Biochemist: The target is a PID domain-containing protein from Panagrolaimidae: MDQTKAPDDSHLMYFLGRLEIPPIIPKCLAEGETVRSTEERIIDNIECAQLSGNLPKNSKKSPLVAVNISHHDIKITSTQDKKVIDRIALHKVIQVVSYNDGFGNYNVIMLVQASGNTQCCYLLQSAIGDAADALCSEVTRVFSSIEQLASRSKQTQ

The starting minibinder is: MTPEEKVQELLAEFEAAYPPEERTESAFTWFAMIAFEELVEQFGEEGYEENAAIIRKAVEEFKARQ

Backbone model:
């Protein structure tokens, strides 16, 4: 494999898997309790799945994928055979969360609206923090661009 | 061959393939991910965090020499 050729415009990440979760519903709390943030609850779901063996904790047996982000979708492609693993319509992306797990892994979770009232978490990971940061920044930038275009469309009509 | 020596070998290939004007932060990030995958393939998964640190140090030293 010739790693020294010019890279395409993609983000290299390890794809640990995806996890279907039920919708997160705010709890009715006793006086003095607070609702955990949506980000904390997403992370809790991922970590619980890792503890139960339903998701890997690290990338050791996970494929390296290329993630390409456009204003239409997020495309996940296997680097080994160039096949598209998944395409996620951008309007279905609910939230992107990044965090360091304390073990040298930089995680990026994409929370995606699935069919019905279910949601799906995509777990991506790198040992290179800059790679995770770049992916999160690109998703955020593309969302800002989409919101701006939608606002302009309403104004012109 | 040590992980450090492997990273230097990969950096030499990067240097040959990327003239200075093409050595963007994106190019270094791409290099770091490829180098990490190569270290895992050649040396196994032991030293996971150490491998990332070796790559980061090597890239920083390379940038300082430019």
């Amino acid at each position: 494999m010739d790693q020294t050729k010019a890279p395409d415009d993609s983000h290299l990440m390890y794809f640990l898997g995806r996890l279907e979760i039920p919708p997160i519903i705010p709890k009715c709390l006793a006086e003095g309790e607070t609702v955990r943030s949506t980000e904390e609850r997403i992370i809790d779901n991922i970590e619980c799945a890792q503890l139960s063996g339903n998701l890997p904790k690290n990338s050791k047996k996970s494929p390296l994928v290329a993630v390409n982000i456009s204003h239409h979708d997020i495309k996940i492609t296997s680097t080994q055979d160039k096949k598209v693993i998944d395409r996620i319509a951008l309007h279905k992306v609910i939230q992107v969360v990044s965090y360091n797990d304390g073990f040298g892994n930089y995680n990026v979770i994409m929370l995606v609206q699935a069919s019905g009232n279910t949601q799906c978490c995509y777990l991506l990971q790198s040992a290179i923090g800059d790679a995770a940061d770049a992916l999160c920044s690109e998703v955020t930038r593309v969302f800002s661009s989409i919101e701006q275009l939608a606002s302009r469309s309403k104004q012109t009509q | 061959m040590t992980p450090e020596e492997k990273v230097q070998e990969l950096l030499a290939e990067f240097e040959a393939a990327y003239p200075p004007e093409e050595r963007t932060e994106s190019a270094f990030t791409w290099f770091a991910m490829i180098a990490f995958e190569e270290l895992v393939e050649q040396f196994g998964e032991e030293g996971y965090e150490e491998n990332a640190a070796i790559i980061r140090k090597a890239v920083e030293e390379f940038k300082a020499r430019q």

Structural biologist: All structures and binding effects here are computed, with nothing measured experimentally.

Biochemist: What does E45P do, in a binder loop?

Structural biologist: It is predicted to be very harmful. The glutamate rests against target K60, whereas the mutant has no reliable placement. Proline may restrict the loop's shape.

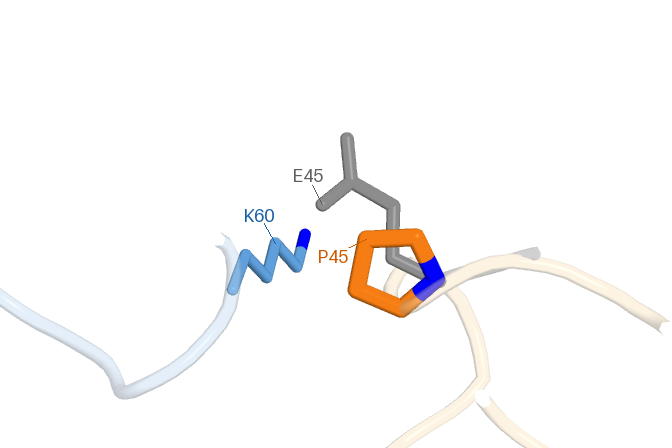
E45P overlaid on the earlier pose near target K60, with the old side chain gray, the new orange and target residues blue. Here and below, any dashes link polar atoms that lie close in one sampled model; the description keeps to bonds found in a majority of the models.

Biochemist: What about T29I+E38Q+R56K?

Structural biologist: Computed binding goes up, making this the baseline. On binder helix 2, the larger I29 keeps threonine's contact with target A131 and adds D130, while position 38 has no lasting partner either way. On helix 3, R56 only grazes target A127, but K56 lies against it and hydrogen-bonds to the G104 backbone. The credit cannot be divided from this mutant.

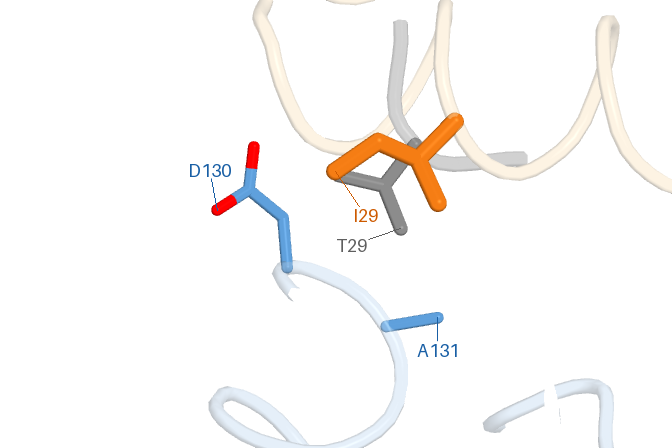
T29I beside target D130 and A131.

Biochemist: And A17S+Y48H+A52G?

Structural biologist: A large predicted loss, with no convincing complex. Binder Y48, on helix 3, hydrogen-bonds to target S59 and touches K60, while both alanines make only marginal contact. Histidine may fall short, or glycine may loosen the helix.

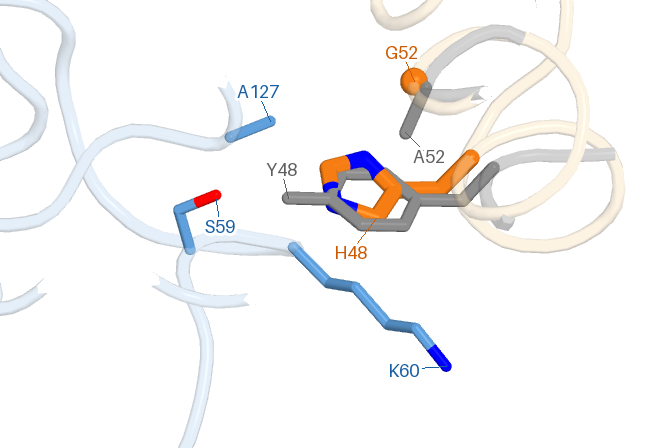
Y48H+A52G on the earlier pose, with target S59, K60 and A127.

Biochemist: How does Y18M fare?

Structural biologist: Computed binding drops sharply. This binder loop tyrosine leans on target K5, and methionine leaves the docking uncertain. The ring or its hydroxyl may help hold the target's N-terminal stretch.

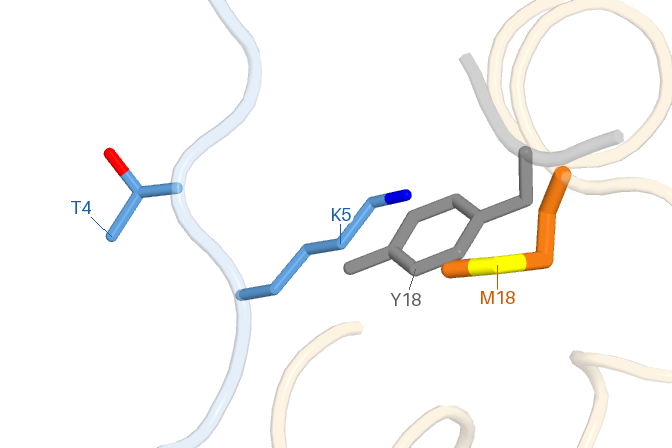
Y18M on the earlier pose, with target T4 and K5.

Biochemist: What happens with E41T, on helix 2?

Structural biologist: It is predicted to be helpful and joins the baseline. Glutamate just brushes target Q80 and threonine has no consistent partner, so the contacts don't explain the gain.

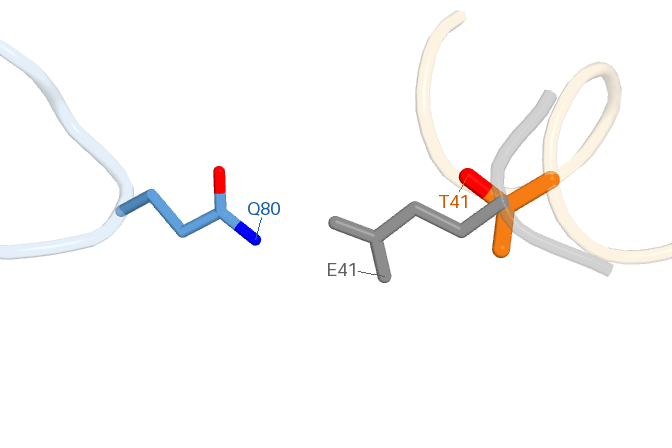
E41T near target Q80.

Biochemist: And its neighbour, V40K?

Structural biologist: A predicted gain, also kept. Valine makes no sustained contact, but lysine reaches target Y14 and K60 and hydrogen-bonds to the backbone of S59 and S62. Its long chain probably bridges the gap, delivering an amine to the loop's carbonyls. This appears to outweigh contacts lost at binder Y18 and M33.

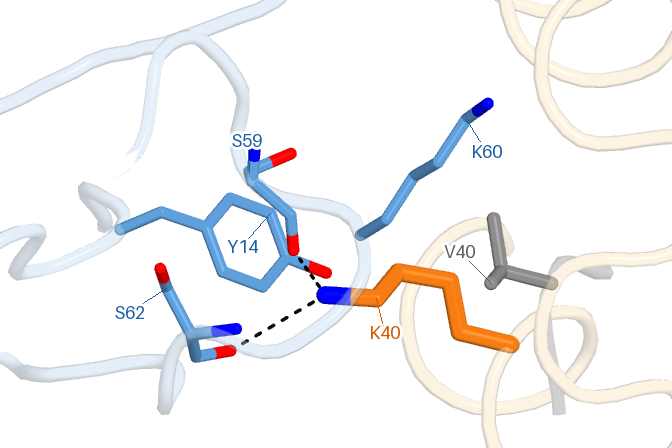
V40K with target Y14, S59, K60 and S62.

Biochemist: What does K56R do?

Structural biologist: It is predicted to be harmless, with no clear benefit, so the baseline keeps lysine. Both residues touch target G104 and A127 and bond to the G104 backbone. Arginine adds a bond to the A127 backbone, while binder E49 loses a salt bridge to target K60. Either long, basic side chain seems suitable.

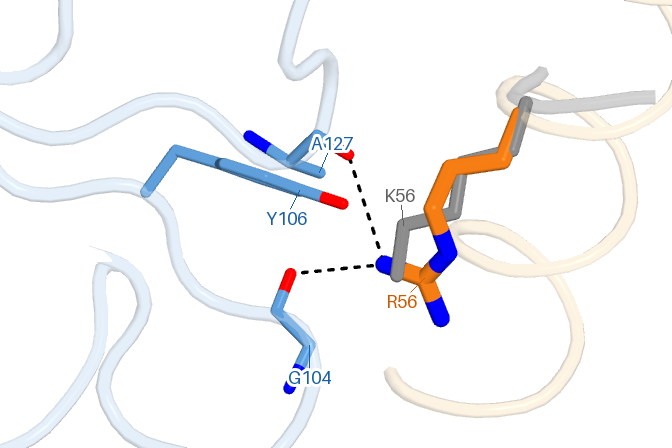
K56R with target G104, Y106 and A127.

Biochemist: How about M33F+K40L?

Structural biologist: Computed binding falls steeply, and no dependable arrangement emerges. Binder M33, on helix 2, nestles among target L12, Y14 and I128, where a rigid ring may not fit. Leucine also cannot supply the side-chain hydrogen bonds of binder K40. Either substitution could be responsible.

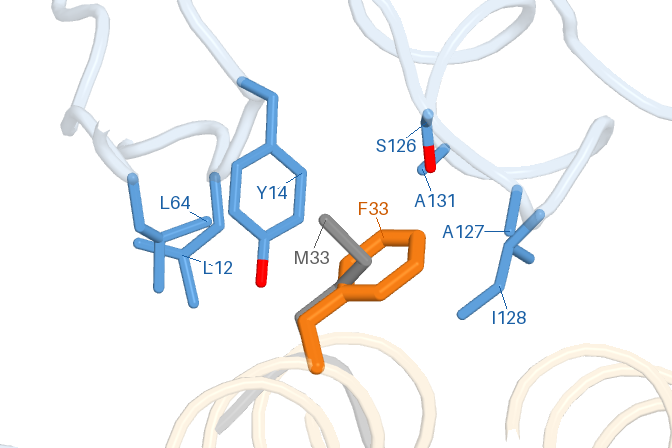
M33F on the earlier pose, with target residues including L12, Y14 and I128.

Biochemist: And E25R+F36R+E37K, all on helix 2?

Structural biologist: Together they are predicted to be very harmful, leaving the complex unresolved. Binder E25 sits near the like-charged target D130, but any relief from reversing its charge is outweighed. Binder F36 and E37 both engage target Y14, the latter through a hydrogen bond, so disturbing that pair is a plausible cause.

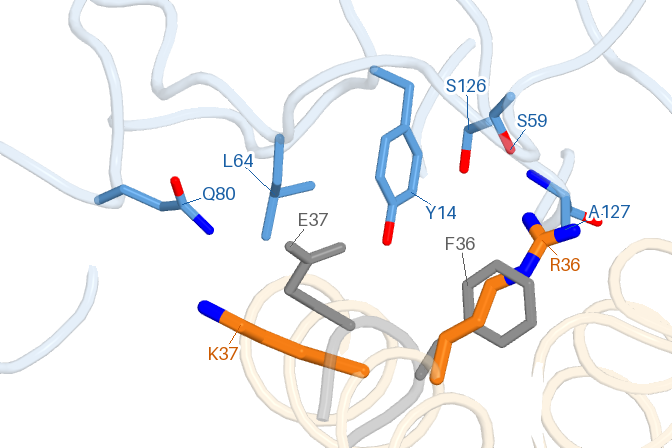
F36R+E37K on the earlier pose, with target residues including Y14, L64 and A127.

Biochemist: What comes of E37D?

Structural biologist: Computed binding is essentially unchanged, and the baseline keeps E37. Aspartate preserves the hydrogen bond to target Y14 and the packing against Y14 and L64, suggesting that a shorter acid can do the same job.

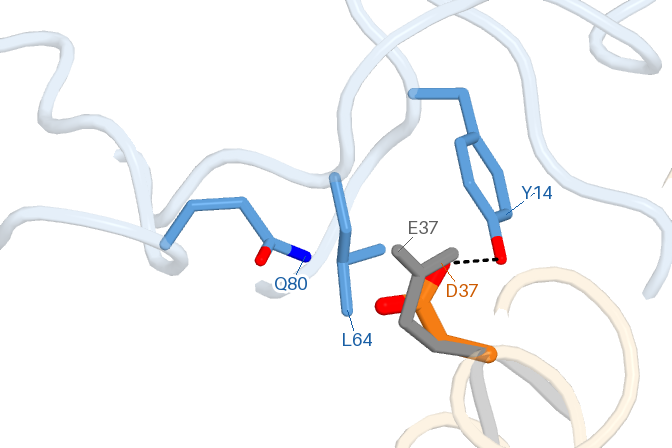
E37D with target Y14, L64 and Q80.

Biochemist: What about W30V+E45Y?

Structural biologist: This is a predicted gain and becomes the baseline. On helix 2, tryptophan's contacts with target P7, S10 and L12 give way to valine touching A6. Binder position 45 trades a salt bridge with target K61 for a tyrosine lying along N58, S59 and K60. The binder shifts, bringing its A32 against target I128 and its M33 against S126 and A131, while its Y48 releases target S59. Broader loop coverage and the reseating may both contribute.

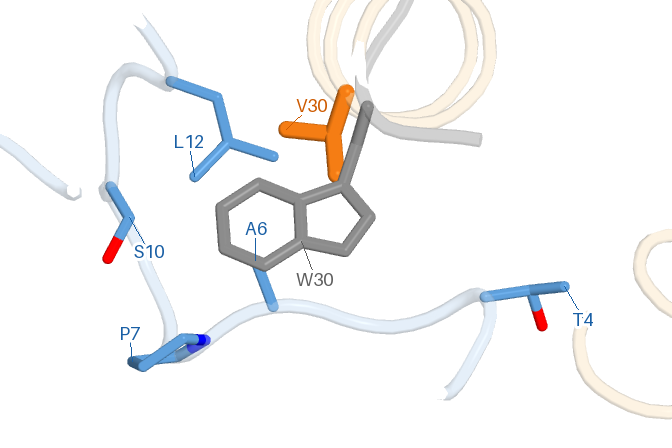
W30V with target T4, A6, P7, S10 and L12.

Biochemist: How does A32F+E37P+E49S turn out?

Structural biologist: A large predicted loss, without a trustworthy docking. Proline removes the acid that bonds to target Y14 and may kink helix 2, while phenylalanine may crowd target I128. Binder E49 only skims target F103 and G104, though its role isn't isolated.

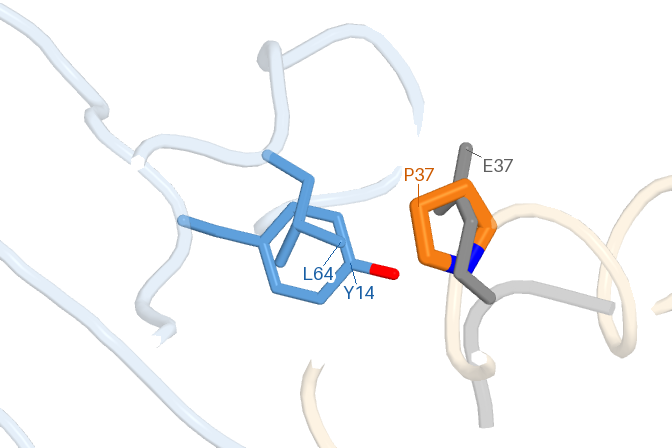
E37P on the earlier pose, with target Y14 and L64.

Biochemist: And E37Y+Q38K?

Structural biologist: Computed binding goes far down, and the binder finds no clear seat. Tyrosine may be too bulky for the acid's place beside target Y14 and L64. Binder Q38 touches target M1 in this baseline, so its replacement could matter too.

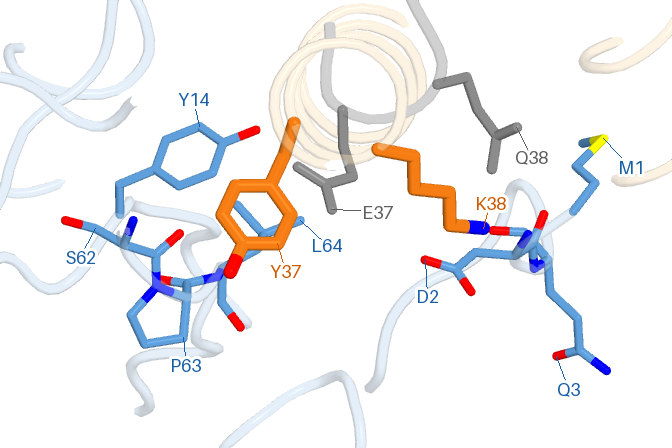
E37Y+Q38K on the earlier pose, with target residues including M1, Y14 and L64.

Biochemist: What does F36R do alone?

Structural biologist: It is predicted to be very harmful, enough by itself to leave no credible complex. Phenylalanine covers target Y14 and A127, a largely nonpolar surface where burying a charge is probably costly.

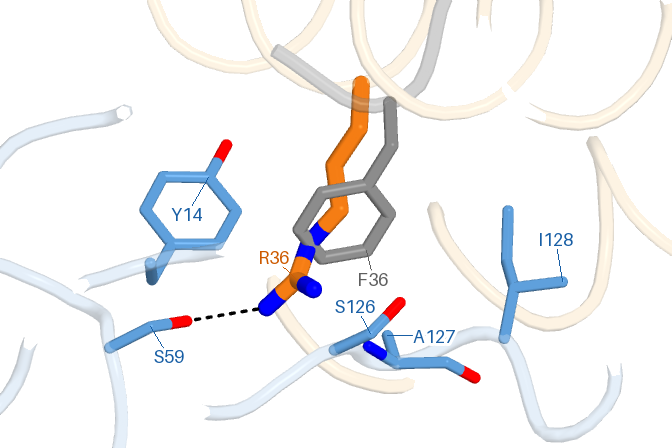
F36R with target Y14, S59, S126, A127 and I128.

Biochemist: How about Y45N?

Structural biologist: Computed binding goes down. Tyrosine spans target N58, S59 and K60, whereas asparagine reaches only K60. The binder moves, and its I29 leaves target D130 and A131 for I128. The broad ring may help set the orientation.

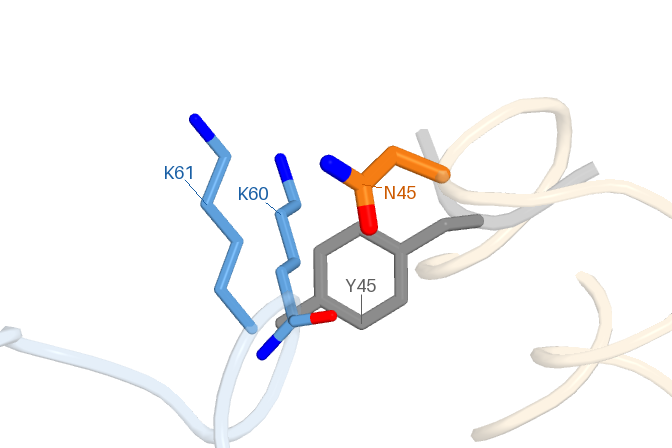
Y45N near target K60 and K61, with the old binder overlaid on the new pose.

Biochemist: And L10F+Q38K+E46H?

Structural biologist: A large predicted loss. In the baseline, binder L10 on helix 1 grazes target M1 and T4, binder Q38 touches M1, and binder loop residue E46 forms a salt bridge with target K60. None of the replacements holds a contact, and the binder shifts. Losing the charge pair may contribute, but the effects cannot be separated.

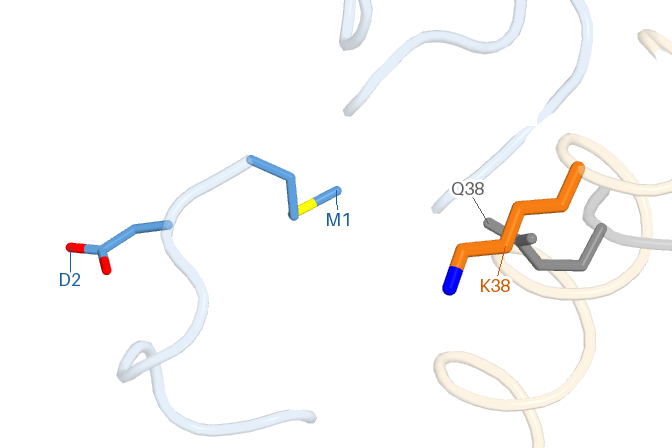
Q38K near target M1 and D2.

Biochemist: What happens with I29T+Q38E+Y45E?

Structural biologist: Computed binding falls heavily, with no well-defined complex. The outgoing residues contact target D130 and A131, M1, and N58 through K60, respectively. All three replacements are starting residues, which suggests that their suitability depends on the rest of the binder, perhaps on whether position 30 is tryptophan or valine.

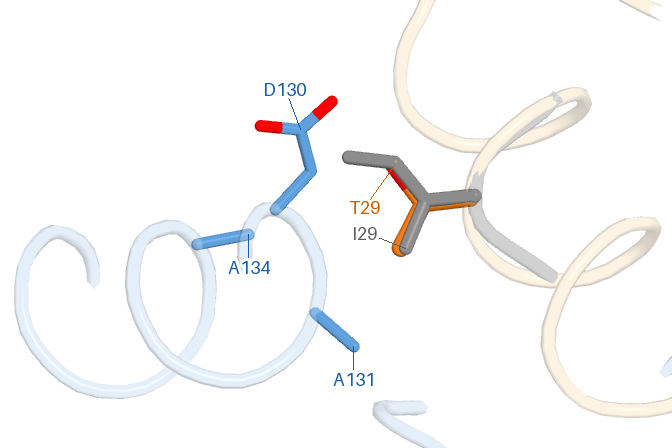
I29T on the earlier pose, with target D130, A131 and A134.

Biochemist: What about K40N?

Structural biologist: It is predicted to be harmful. Lysine bonds to the backbone of target S59, K60 and S62, while asparagine merely brushes Y14. Asparagine can donate hydrogen bonds, but it lacks the charge and is probably too short.

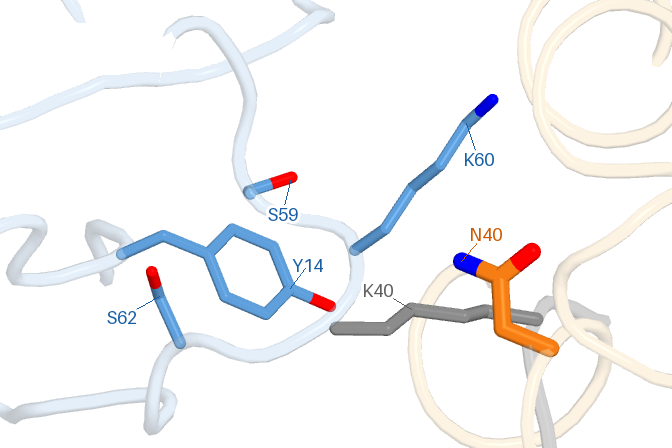
K40N with target Y14, S59, K60 and S62.

Biochemist: And I29K+K40E?

Structural biologist: A large predicted loss, with the binder's placement uncertain. Glutamate cannot donate lysine's bonds to the target backbone, and binder K29 puts a charge where isoleucine meets target D130 and A131. Either could contribute.

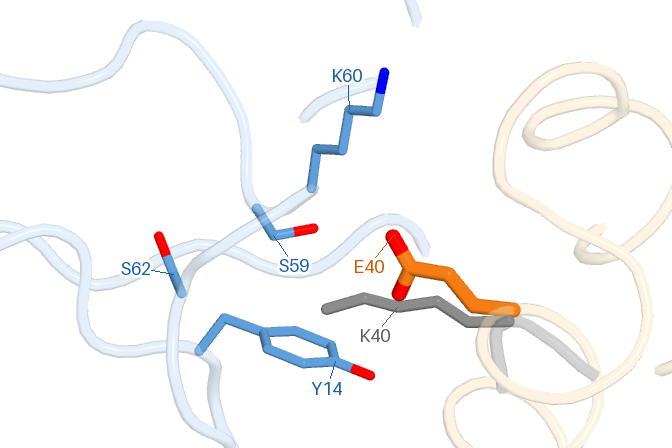
K40E on the earlier pose, with target Y14, S59, K60 and S62.

Biochemist: Which design comes out best overall?

Structural biologist: The one carrying T29I+W30V+E38Q+V40K+E41T+E45Y+R56K. It shows a large predicted gain over the start, with a confidently modelled interface: MTPEEKVQELLAEFEAAYPPEERTESAFIVFAMIAFEQLKTQFGYEGYEENAAIIKKAVEEFKARQ

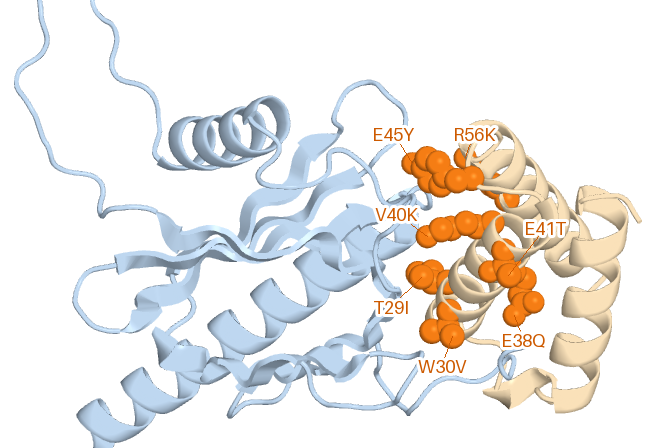
The final complex, with the target pale blue, the binder pale orange and side chains that differ from the start as orange spheres.

Biochemist: So what does this target want from a binder?

Structural biologist: The predictions favor a nonpolar helix face, binder I29, A32, M33, I34 and F36, over target L12, Y14, A127, I128 and A131. Beside it, they favor either acid at binder position 37 to bond with target Y14. The target's N58 to S62 loop is best served by a long, positive donor at 40 and a broad aromatic at 45, with binder E46 pairing with target K60. At the edges, they favor keeping binder Y18 and Q38 by the target's N-terminus, and accept lysine or arginine at 56.

They disfavor methionine at 18, arginine at 36, asparagine at 40, and proline or asparagine at 45. Rings at 32 or 33, nonacidic residues at 37 and lysine at 38 also look risky, though that evidence comes only from combined substitutions.